# Fitting a minibinder to a ChlD-like protein

The binder covered a patch of β-strands, bordered by helices and loops, on the magnesium chelatase subunit ChlD-like protein of *Ectothiorhodospira mobilis*. The 64-residue minibinder met this surface mainly through its second and third helices.

Target sequence: MHRHRHGGGDVLYCLVLDCSASMLRSGRLSLAKGLLAGWLQQIYRQRAQVAVVGFSGREAWVIQAPARAGLANEHWIAPISGGGGTPMGQGLDLADRIMKRFRRRVAHAHIGVWLLTDGRVRRIPPAPVQADFCTIVDFETGRARSGGGLRIARAWDAAHCPADTFEVDAH

Starting binder: MVEEVLKEIEEEAKKFKKENPDATDEEIKKKLREVYKRFVKENPEFPMDLMDKPLSLFKKLKKR

Computed backbone of the complex, before any changes:
Amino acid sequence: MHRHRHGGGDVLYCLVLDCSASMLRSGRLSLAKGLLAGWLQQIYRQRAQVAVVGFSGREAWVIQAPARAGLANEHWIAPISGGGGTPMGQGLDLADRIMKRFRRRVAHAHIGVWLLTDGRVRRIPPAPVQADFCTIVDFETGRARSGGGLRIARAWDAAHCPADTFEVDAH
Amino acid sequence: MVEEVLKEIEEEAKKFKKENPDATDEEIKKKLREVYKRFVKENPEFPMDLMDKPLSLFKKLKKR
């Protein structure tokens, strides 16, 4: 094993994916899965690690534990499914536990959180404590927007990006 | 074009560190969040490179 002190092994991209029923509407979850695939390629080029957490219904789960990104990791994207409610707080709590464990194993860890959501939550959960930077990738579109993603970004002092600004590979 | 934006971000971060040599890790991170948020708002067409730049810069600036 070659040393990784300066090769990006101390960087973790923690992706938190909203798999709620509203994300299924208008192909938002399919768009999110396409973005994940493209982002894994970029994270791979940086030799960084990636973790992915999903949440829906009444639960959150680990889709991908922290690992160096690679093309083989993309096999877990296609089976991601969704439905039900939006337990965002549970997803972020699980993400924080993953990030805390990463910091215990990796000296001088640098962690960014990317929350992929349409922002449809009753209450805005606290920002993930272990993250150095947070970004809201907002999947809400249309004229009747509620603005939930922007409200989360403001509450967390996080960056906000509309999801439709990204290019996605054709299927 | 995206390289020009990334260069501007890097130059602004370097200027901050030069002007604030005593800045704590928290102060550096706060500045980088402000810069990142502004450039993402101003340059929505280049979102992926802009999303990972603050982590790279924080790592570089945190070294003493």

All structures and effects here are model predictions, untested by experiment. Changes were always in the binder; the residues named as contacts belong to the target.

## Helix 3 and the aromatic surface

The first mutant changed leucine 55 to isoleucine, where helix 3 touched the target's His110 and Phe133. Introducing it increased predicted affinity, and it became the working design, the basis for subsequent changes. Isoleucine kept those contacts and added Val11, Tyr13 and Ile111, suggesting that its branching fitted the strands better.

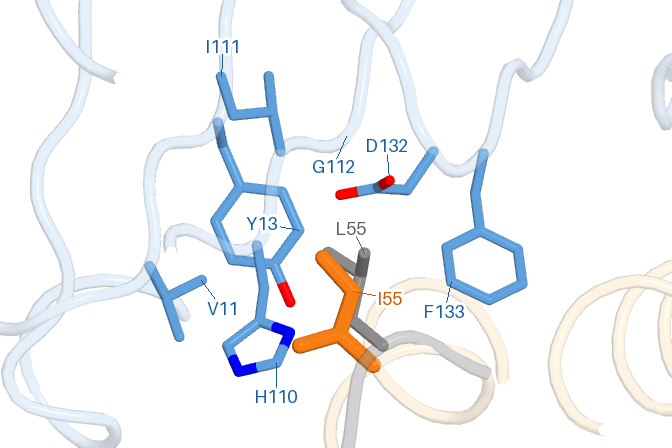
Leucine 55 (gray, old) to isoleucine (orange, new), with target Val11, Tyr13, His110 and Phe133 in blue. Throughout, dashed lines are the polar contacts of just the one model drawn; the text goes by what most predictions agree on, which may be fewer bonds.

Lysine 29 to arginine came with methionine 48 to phenylalanine. The lysine had formed a salt bridge with Asp132; the methionine had touched Gly38 and Trp39. The pair weakened predicted binding and was dropped. The binder shifted, with phenylalanine reaching Tyr13 and Trp114, while arginine lost the bridge, a possible cause.

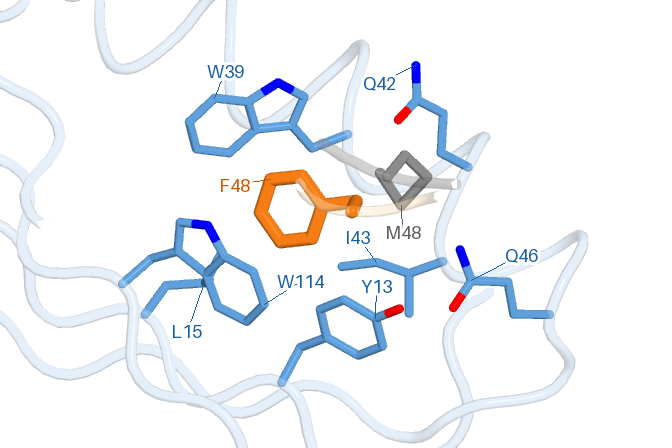
Methionine 48 to phenylalanine near target Tyr13, Trp39 and Trp114, with the old binder overlaid on the new pose.

Next came proline 47 to alanine, methionine 48 to phenylalanine and methionine 51 to glutamine. The proline had touched Cys161 and Phe166, and both methionines Trp39. The model suggested higher affinity than before, and all three were kept. Alanine preserved the proline's contacts, phenylalanine added Gln42 and Phe166, and glutamine hydrogen-bonded to Trp39 and Gln42. Packing and polar bonding may both have helped.

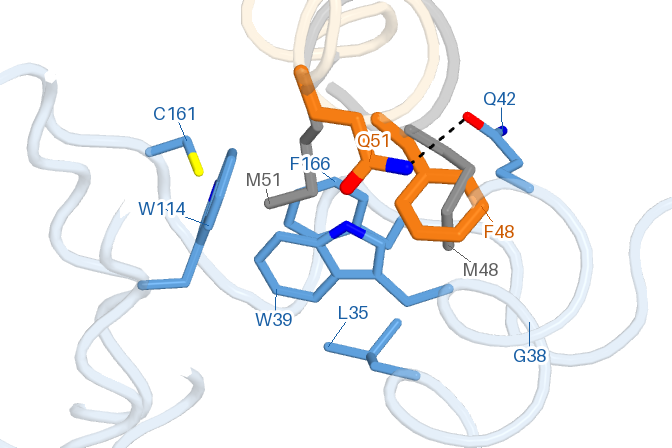
Methionine 51 to glutamine and methionine 48 to phenylalanine, near target Trp39, Gln42 and Trp114.

## Helix 2, the strands and their charged borders

Leucine 32 to phenylalanine, valine 40 to leucine and glutamate 45 to serine replaced residues touching Phe133, Ala159 and, faintly, Thr165, respectively. This mutant was predicted to be strongly affinity-reducing and was discarded. Binder Leu40 met Cys161 instead, and binder Pro44 lost its backbone hydrogen bond to Thr165. Added bulk may have displaced the binder's loop.

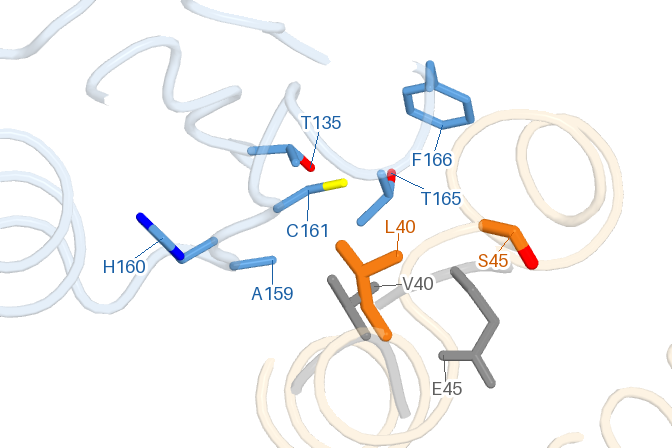
Valine 40 to leucine and glutamate 45 to serine, near target Ala159, Cys161 and Thr165.

Lysine 59 to methionine altered a helix 3 residue that touched His110 and paired with Asp10. The modelled hold loosened, so lysine stayed. Methionine lay against Gly7 and His110 but could not form the salt bridge, which suggests the charge mattered.

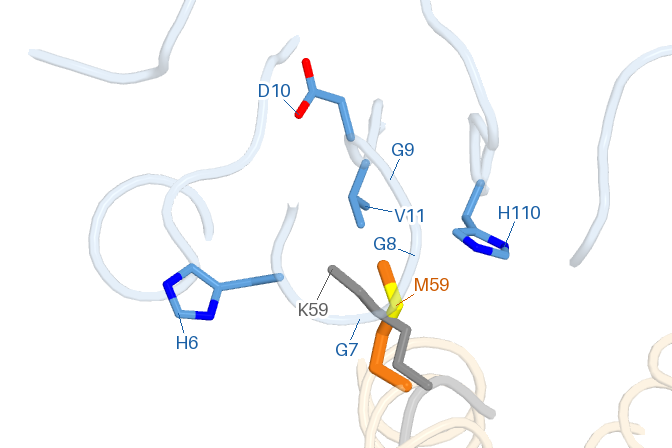
Lysine 59 to methionine beside target Gly7, Asp10 and His110.

Tyrosine 36 to asparagine, alanine 47 to serine and isoleucine 55 to methionine came together. Tyrosine had hydrogen-bonded to Thr135, alanine had touched Cys161 and Phe166, and isoleucine had covered the strands around Val11. Introducing them greatly decreased predicted affinity, and none was kept. The binder could not be placed reliably, so contacts offered no explanation.

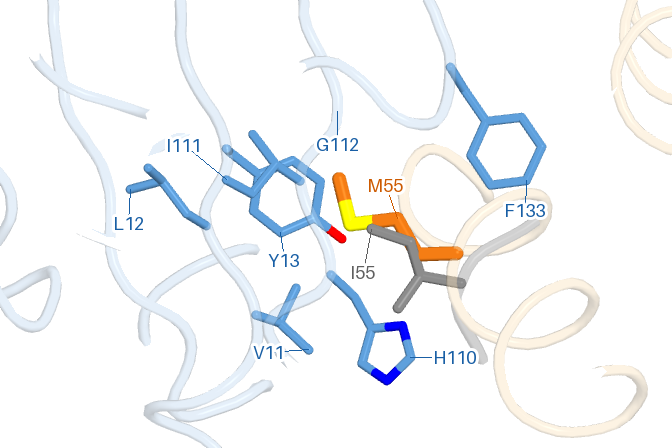
Isoleucine 55 to methionine near target Val11, Tyr13 and Phe133.

Tyrosine 36 to glutamate changed only the helix 2 partner of Thr135 and Ala159. It strengthened predicted binding and entered the working design. Glutamate kept the hydrogen bond and added Phe133, while binder Phe48 gained Tyr13 and Ile43. The slimmer side chain perhaps let the binder settle differently.

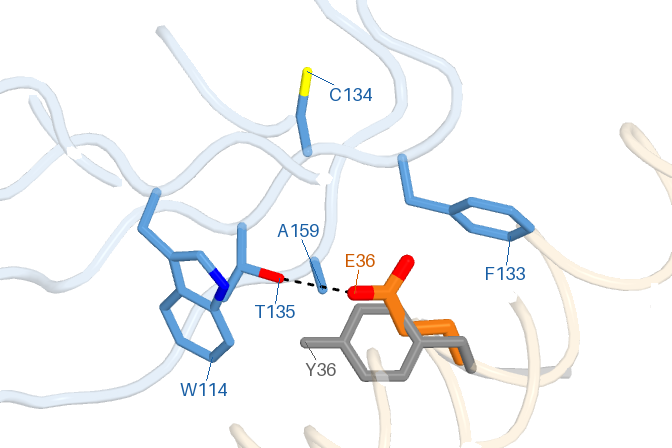
Tyrosine 36 to glutamate beside target Phe133, Thr135 and Ala159.

Lysine 29 to arginine was then tried alone, at the contact with Asp132 and Phe133. The model put affinity far lower than before, and lysine remained. Arginine made the same contacts, salt bridge included, so the cost may have lain along helix 2, where binder Lys37 lost packing against Asp157 and binder Val40 left Ala159.

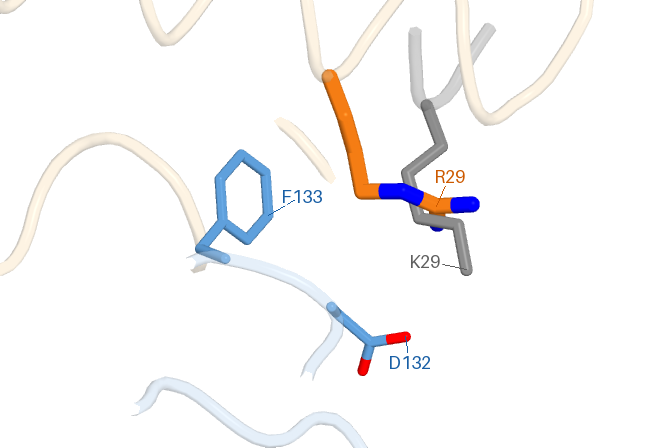
Lysine 29 to arginine beside target Asp132 and Phe133.

In helix 3, proline 54 to tyrosine, isoleucine 55 to arginine and phenylalanine 58 to histidine replaced residues covering Val11, Tyr13, His110 and Phe133. The combination was computed to be strongly affinity-reducing and was dropped. Arginine paired with Asp10, but histidine made no stable contact and binder Lys29 lost its salt bridge. Positions 54 and 55 both left Phe133, probably sacrificing useful nonpolar packing.

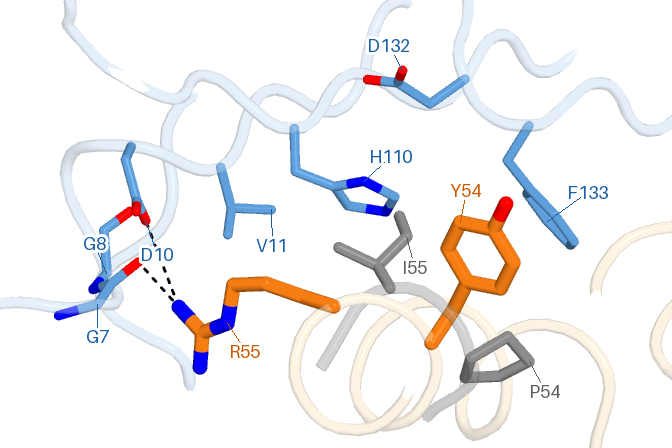
Isoleucine 55 to arginine and proline 54 to tyrosine, near target Asp10, His110 and Phe133.

Glutamate 36 to arginine, lysine 37 to arginine and arginine 64 to leucine altered the partners of Thr135, Asp157 and, marginally, His108. The predicted hold loosened greatly, and the working design stood. Binder Arg36 still bonded to Thr135, but position 37 lost its salt bridge and binder Gln51 lost hydrogen bonds it had by then made to Val113 and Thr135. Either loss could have contributed.

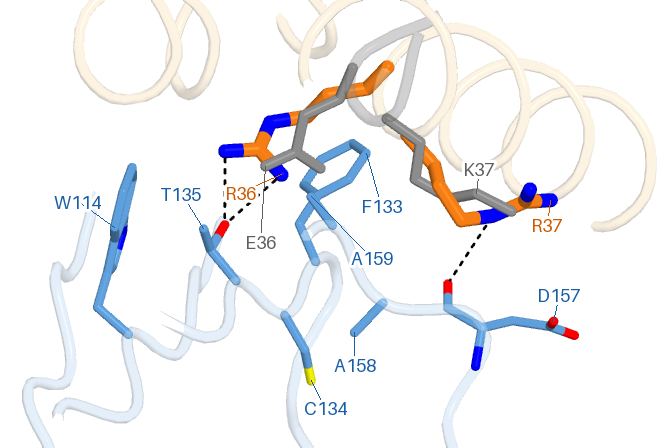
Glutamate 36 and lysine 37, each changed to arginine, near target Thr135 and Asp157.

Glutamate 36 to asparagine shortened the residue touching Phe133, Thr135 and Ala159. Introducing it decreased computed affinity, so glutamate stayed. Asparagine only grazed Thr135 and Ala159, apparently too short for the hydrogen bond that tyrosine, glutamate and arginine had made.

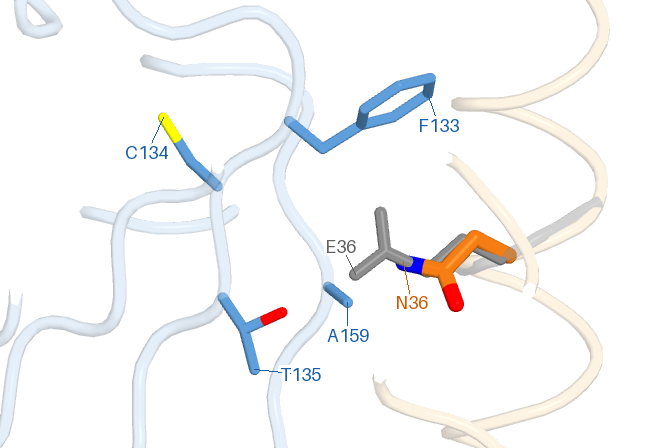
Glutamate 36 to asparagine beside target Thr135 and Ala159.

Lysine 59 to glutamate reversed the charge facing Asp10 and His110. It sharply weakened predicted binding and was rejected. No dependable arrangement of the complex emerged, but repulsion from Asp10 would fit the milder loss with neutral methionine.

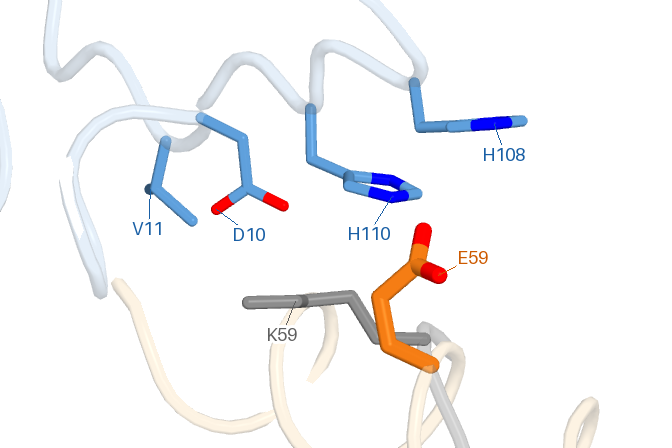
Lysine 59 to glutamate, overlaid on the earlier pose, near target Asp10 and His110.

## Helix 3 and its flanking loops

Proline 44 to phenylalanine and lysine 62 to leucine changed loop residues that had touched Thr165 and hydrogen-bonded to His110, respectively. The model suggested much lower affinity, and neither was retained. The binder's placement was too uncertain to show why.

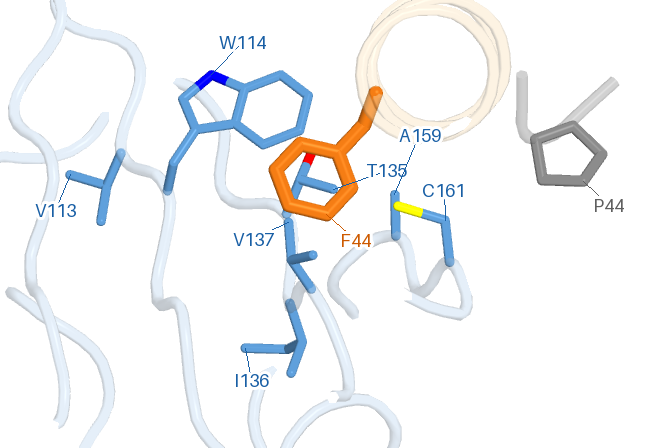
Proline 44 to phenylalanine, overlaid on the earlier pose, near target Trp114, Thr135 and Cys161.

Aspartate 52 to glutamate came with proline 54 to alanine. The aspartate had hydrogen-bonded to Tyr13, and the proline had touched Phe133. The pair was predicted to be affinity-enhancing and joined the working design. Glutamate bonded to Gln46, alanine kept Phe133, and binder Phe58 also reached that ring. Longer reach at 52, a more regular helix without proline, or both might explain the gain.

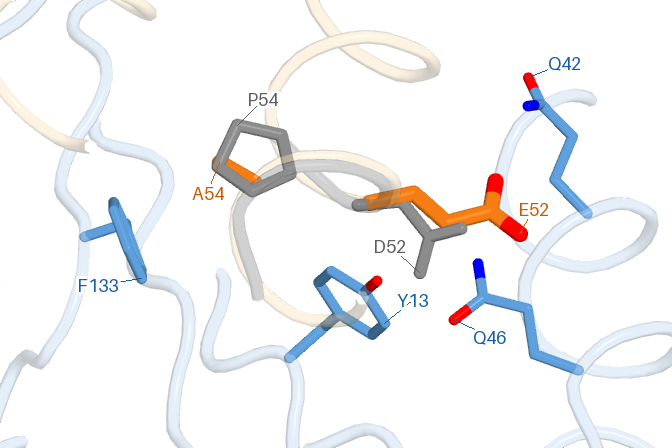
Aspartate 52 to glutamate and proline 54 to alanine, near target Tyr13, Gln46 and Phe133.

Isoleucine 55 to tyrosine enlarged the residue resting against Val11, Tyr13, His110 and Phe133. The modelled hold loosened markedly, so isoleucine remained. Tyrosine hydrogen-bonded to Asp10 and the His108 backbone but left Tyr13 and Phe133. Compact nonpolar packing seemed worth more here than extra polar bonds.

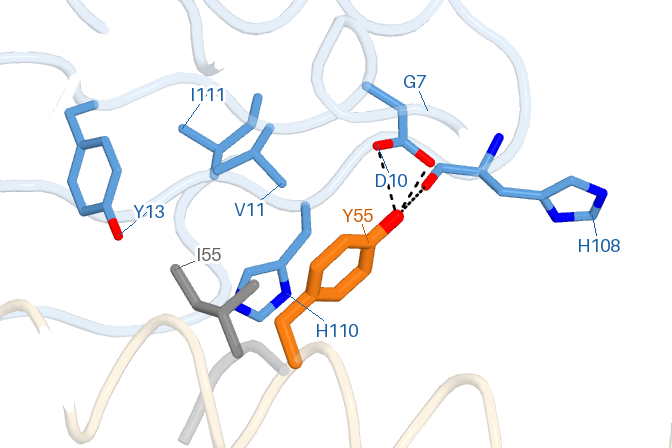
Isoleucine 55 to tyrosine beside target Asp10, Val11, His108 and His110.

Leucine 32 to tryptophan, glutamate 45 to methionine and alanine 47 to lysine followed. Leucine had touched Phe133, glutamate had brushed Thr165 and Phe166, and alanine had sat against Trp114, Cys161 and Phe166. Introducing them greatly decreased predicted affinity, and they were discarded. No reliable complex emerged, though a long, charged residue in alanine's nonpolar niche was one plausible problem.

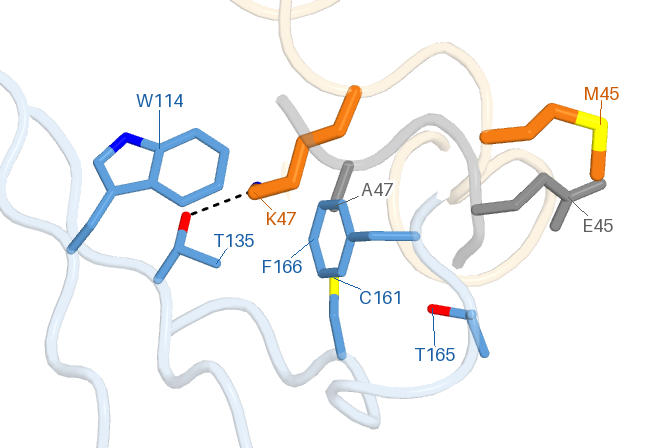
Alanine 47 to lysine and glutamate 45 to methionine, near target Trp114, Cys161 and Phe166.

Glutamine 51 to asparagine accompanied alanine 54 to isoleucine. Glutamine had hydrogen-bonded to Trp114, Thr135 and the Val113 backbone; alanine had touched Phe133. The pair left predicted binding about as it was and was not adopted. Asparagine retained only Trp114, while isoleucine kept Phe133, so opposing effects may have cancelled.

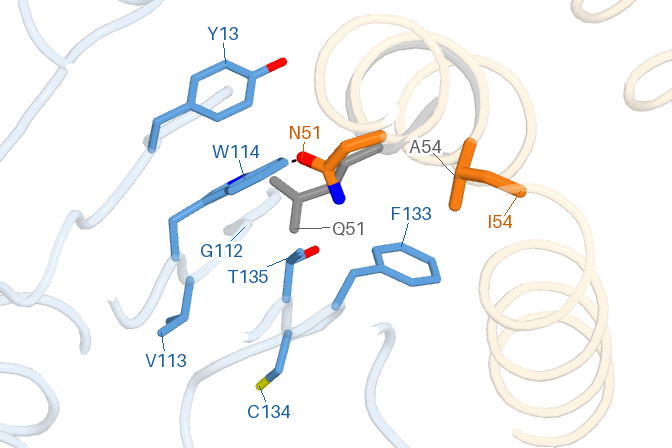
Glutamine 51 to asparagine and alanine 54 to isoleucine, near target Trp114, Phe133 and Thr135.

Glutamate 45 to leucine changed the loop residue skimming Thr165 and Phe166. The model left affinity roughly where it was, and glutamate stayed. Leucine rested against Thr165, probably too peripheral a contact to matter much.

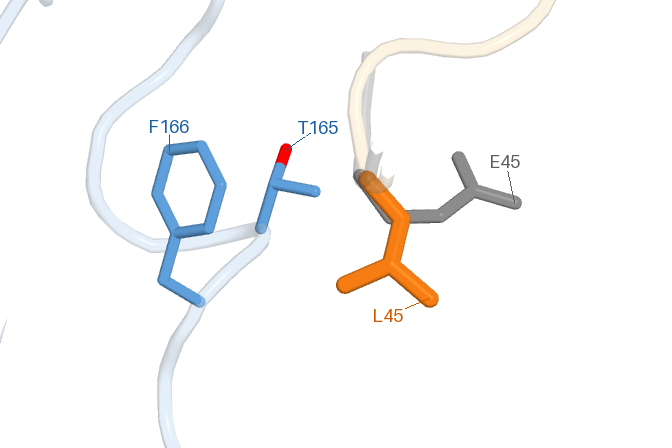
Glutamate 45 to leucine beside target Thr165 and Phe166.

## The whole interface

The best design carried Glu36, Ala47, Phe48, Gln51, Glu52, Ala54 and Ile55, and was predicted to bind far better than the starting binder.

Final binder: MVEEVLKEIEEEAKKFKKENPDATDEEIKKKLREVEKRFVKENPEFAFDLQEKAISLFKKLKKR

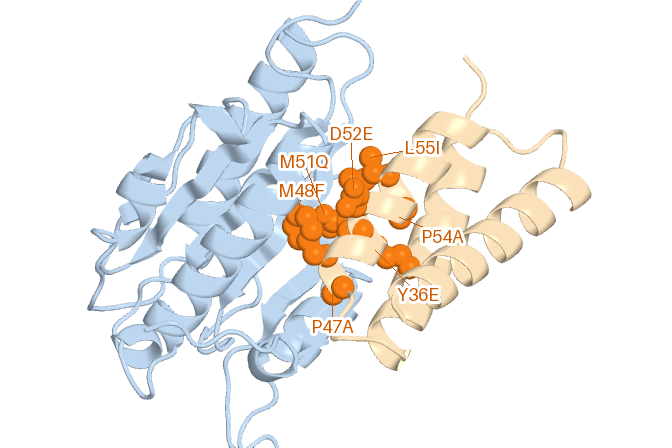
The final complex, with the target pale blue, the binder pale orange and the changed side chains as orange spheres.

The predictions favored a closely fitted nonpolar center, with binder Ile55 against target Val11, Tyr13 and Phe133. They also favored, as a group, small Ala47, aromatic Phe48 and hydrogen-bonding Gln51 in the binder, around target Trp39 and Trp114. Binder Glu52 and Ala54 were likewise supported only as a pair.

Around that center, the model preferred binder Glu36 reaching target Thr135, and binder lysines 29, 37 and 59 facing target Asp132, Asp157 and Asp10, although position 37 was never changed alone. It argued against arginine at 29, asparagine at 36, tyrosine at 55, and removing or reversing the charge at 59.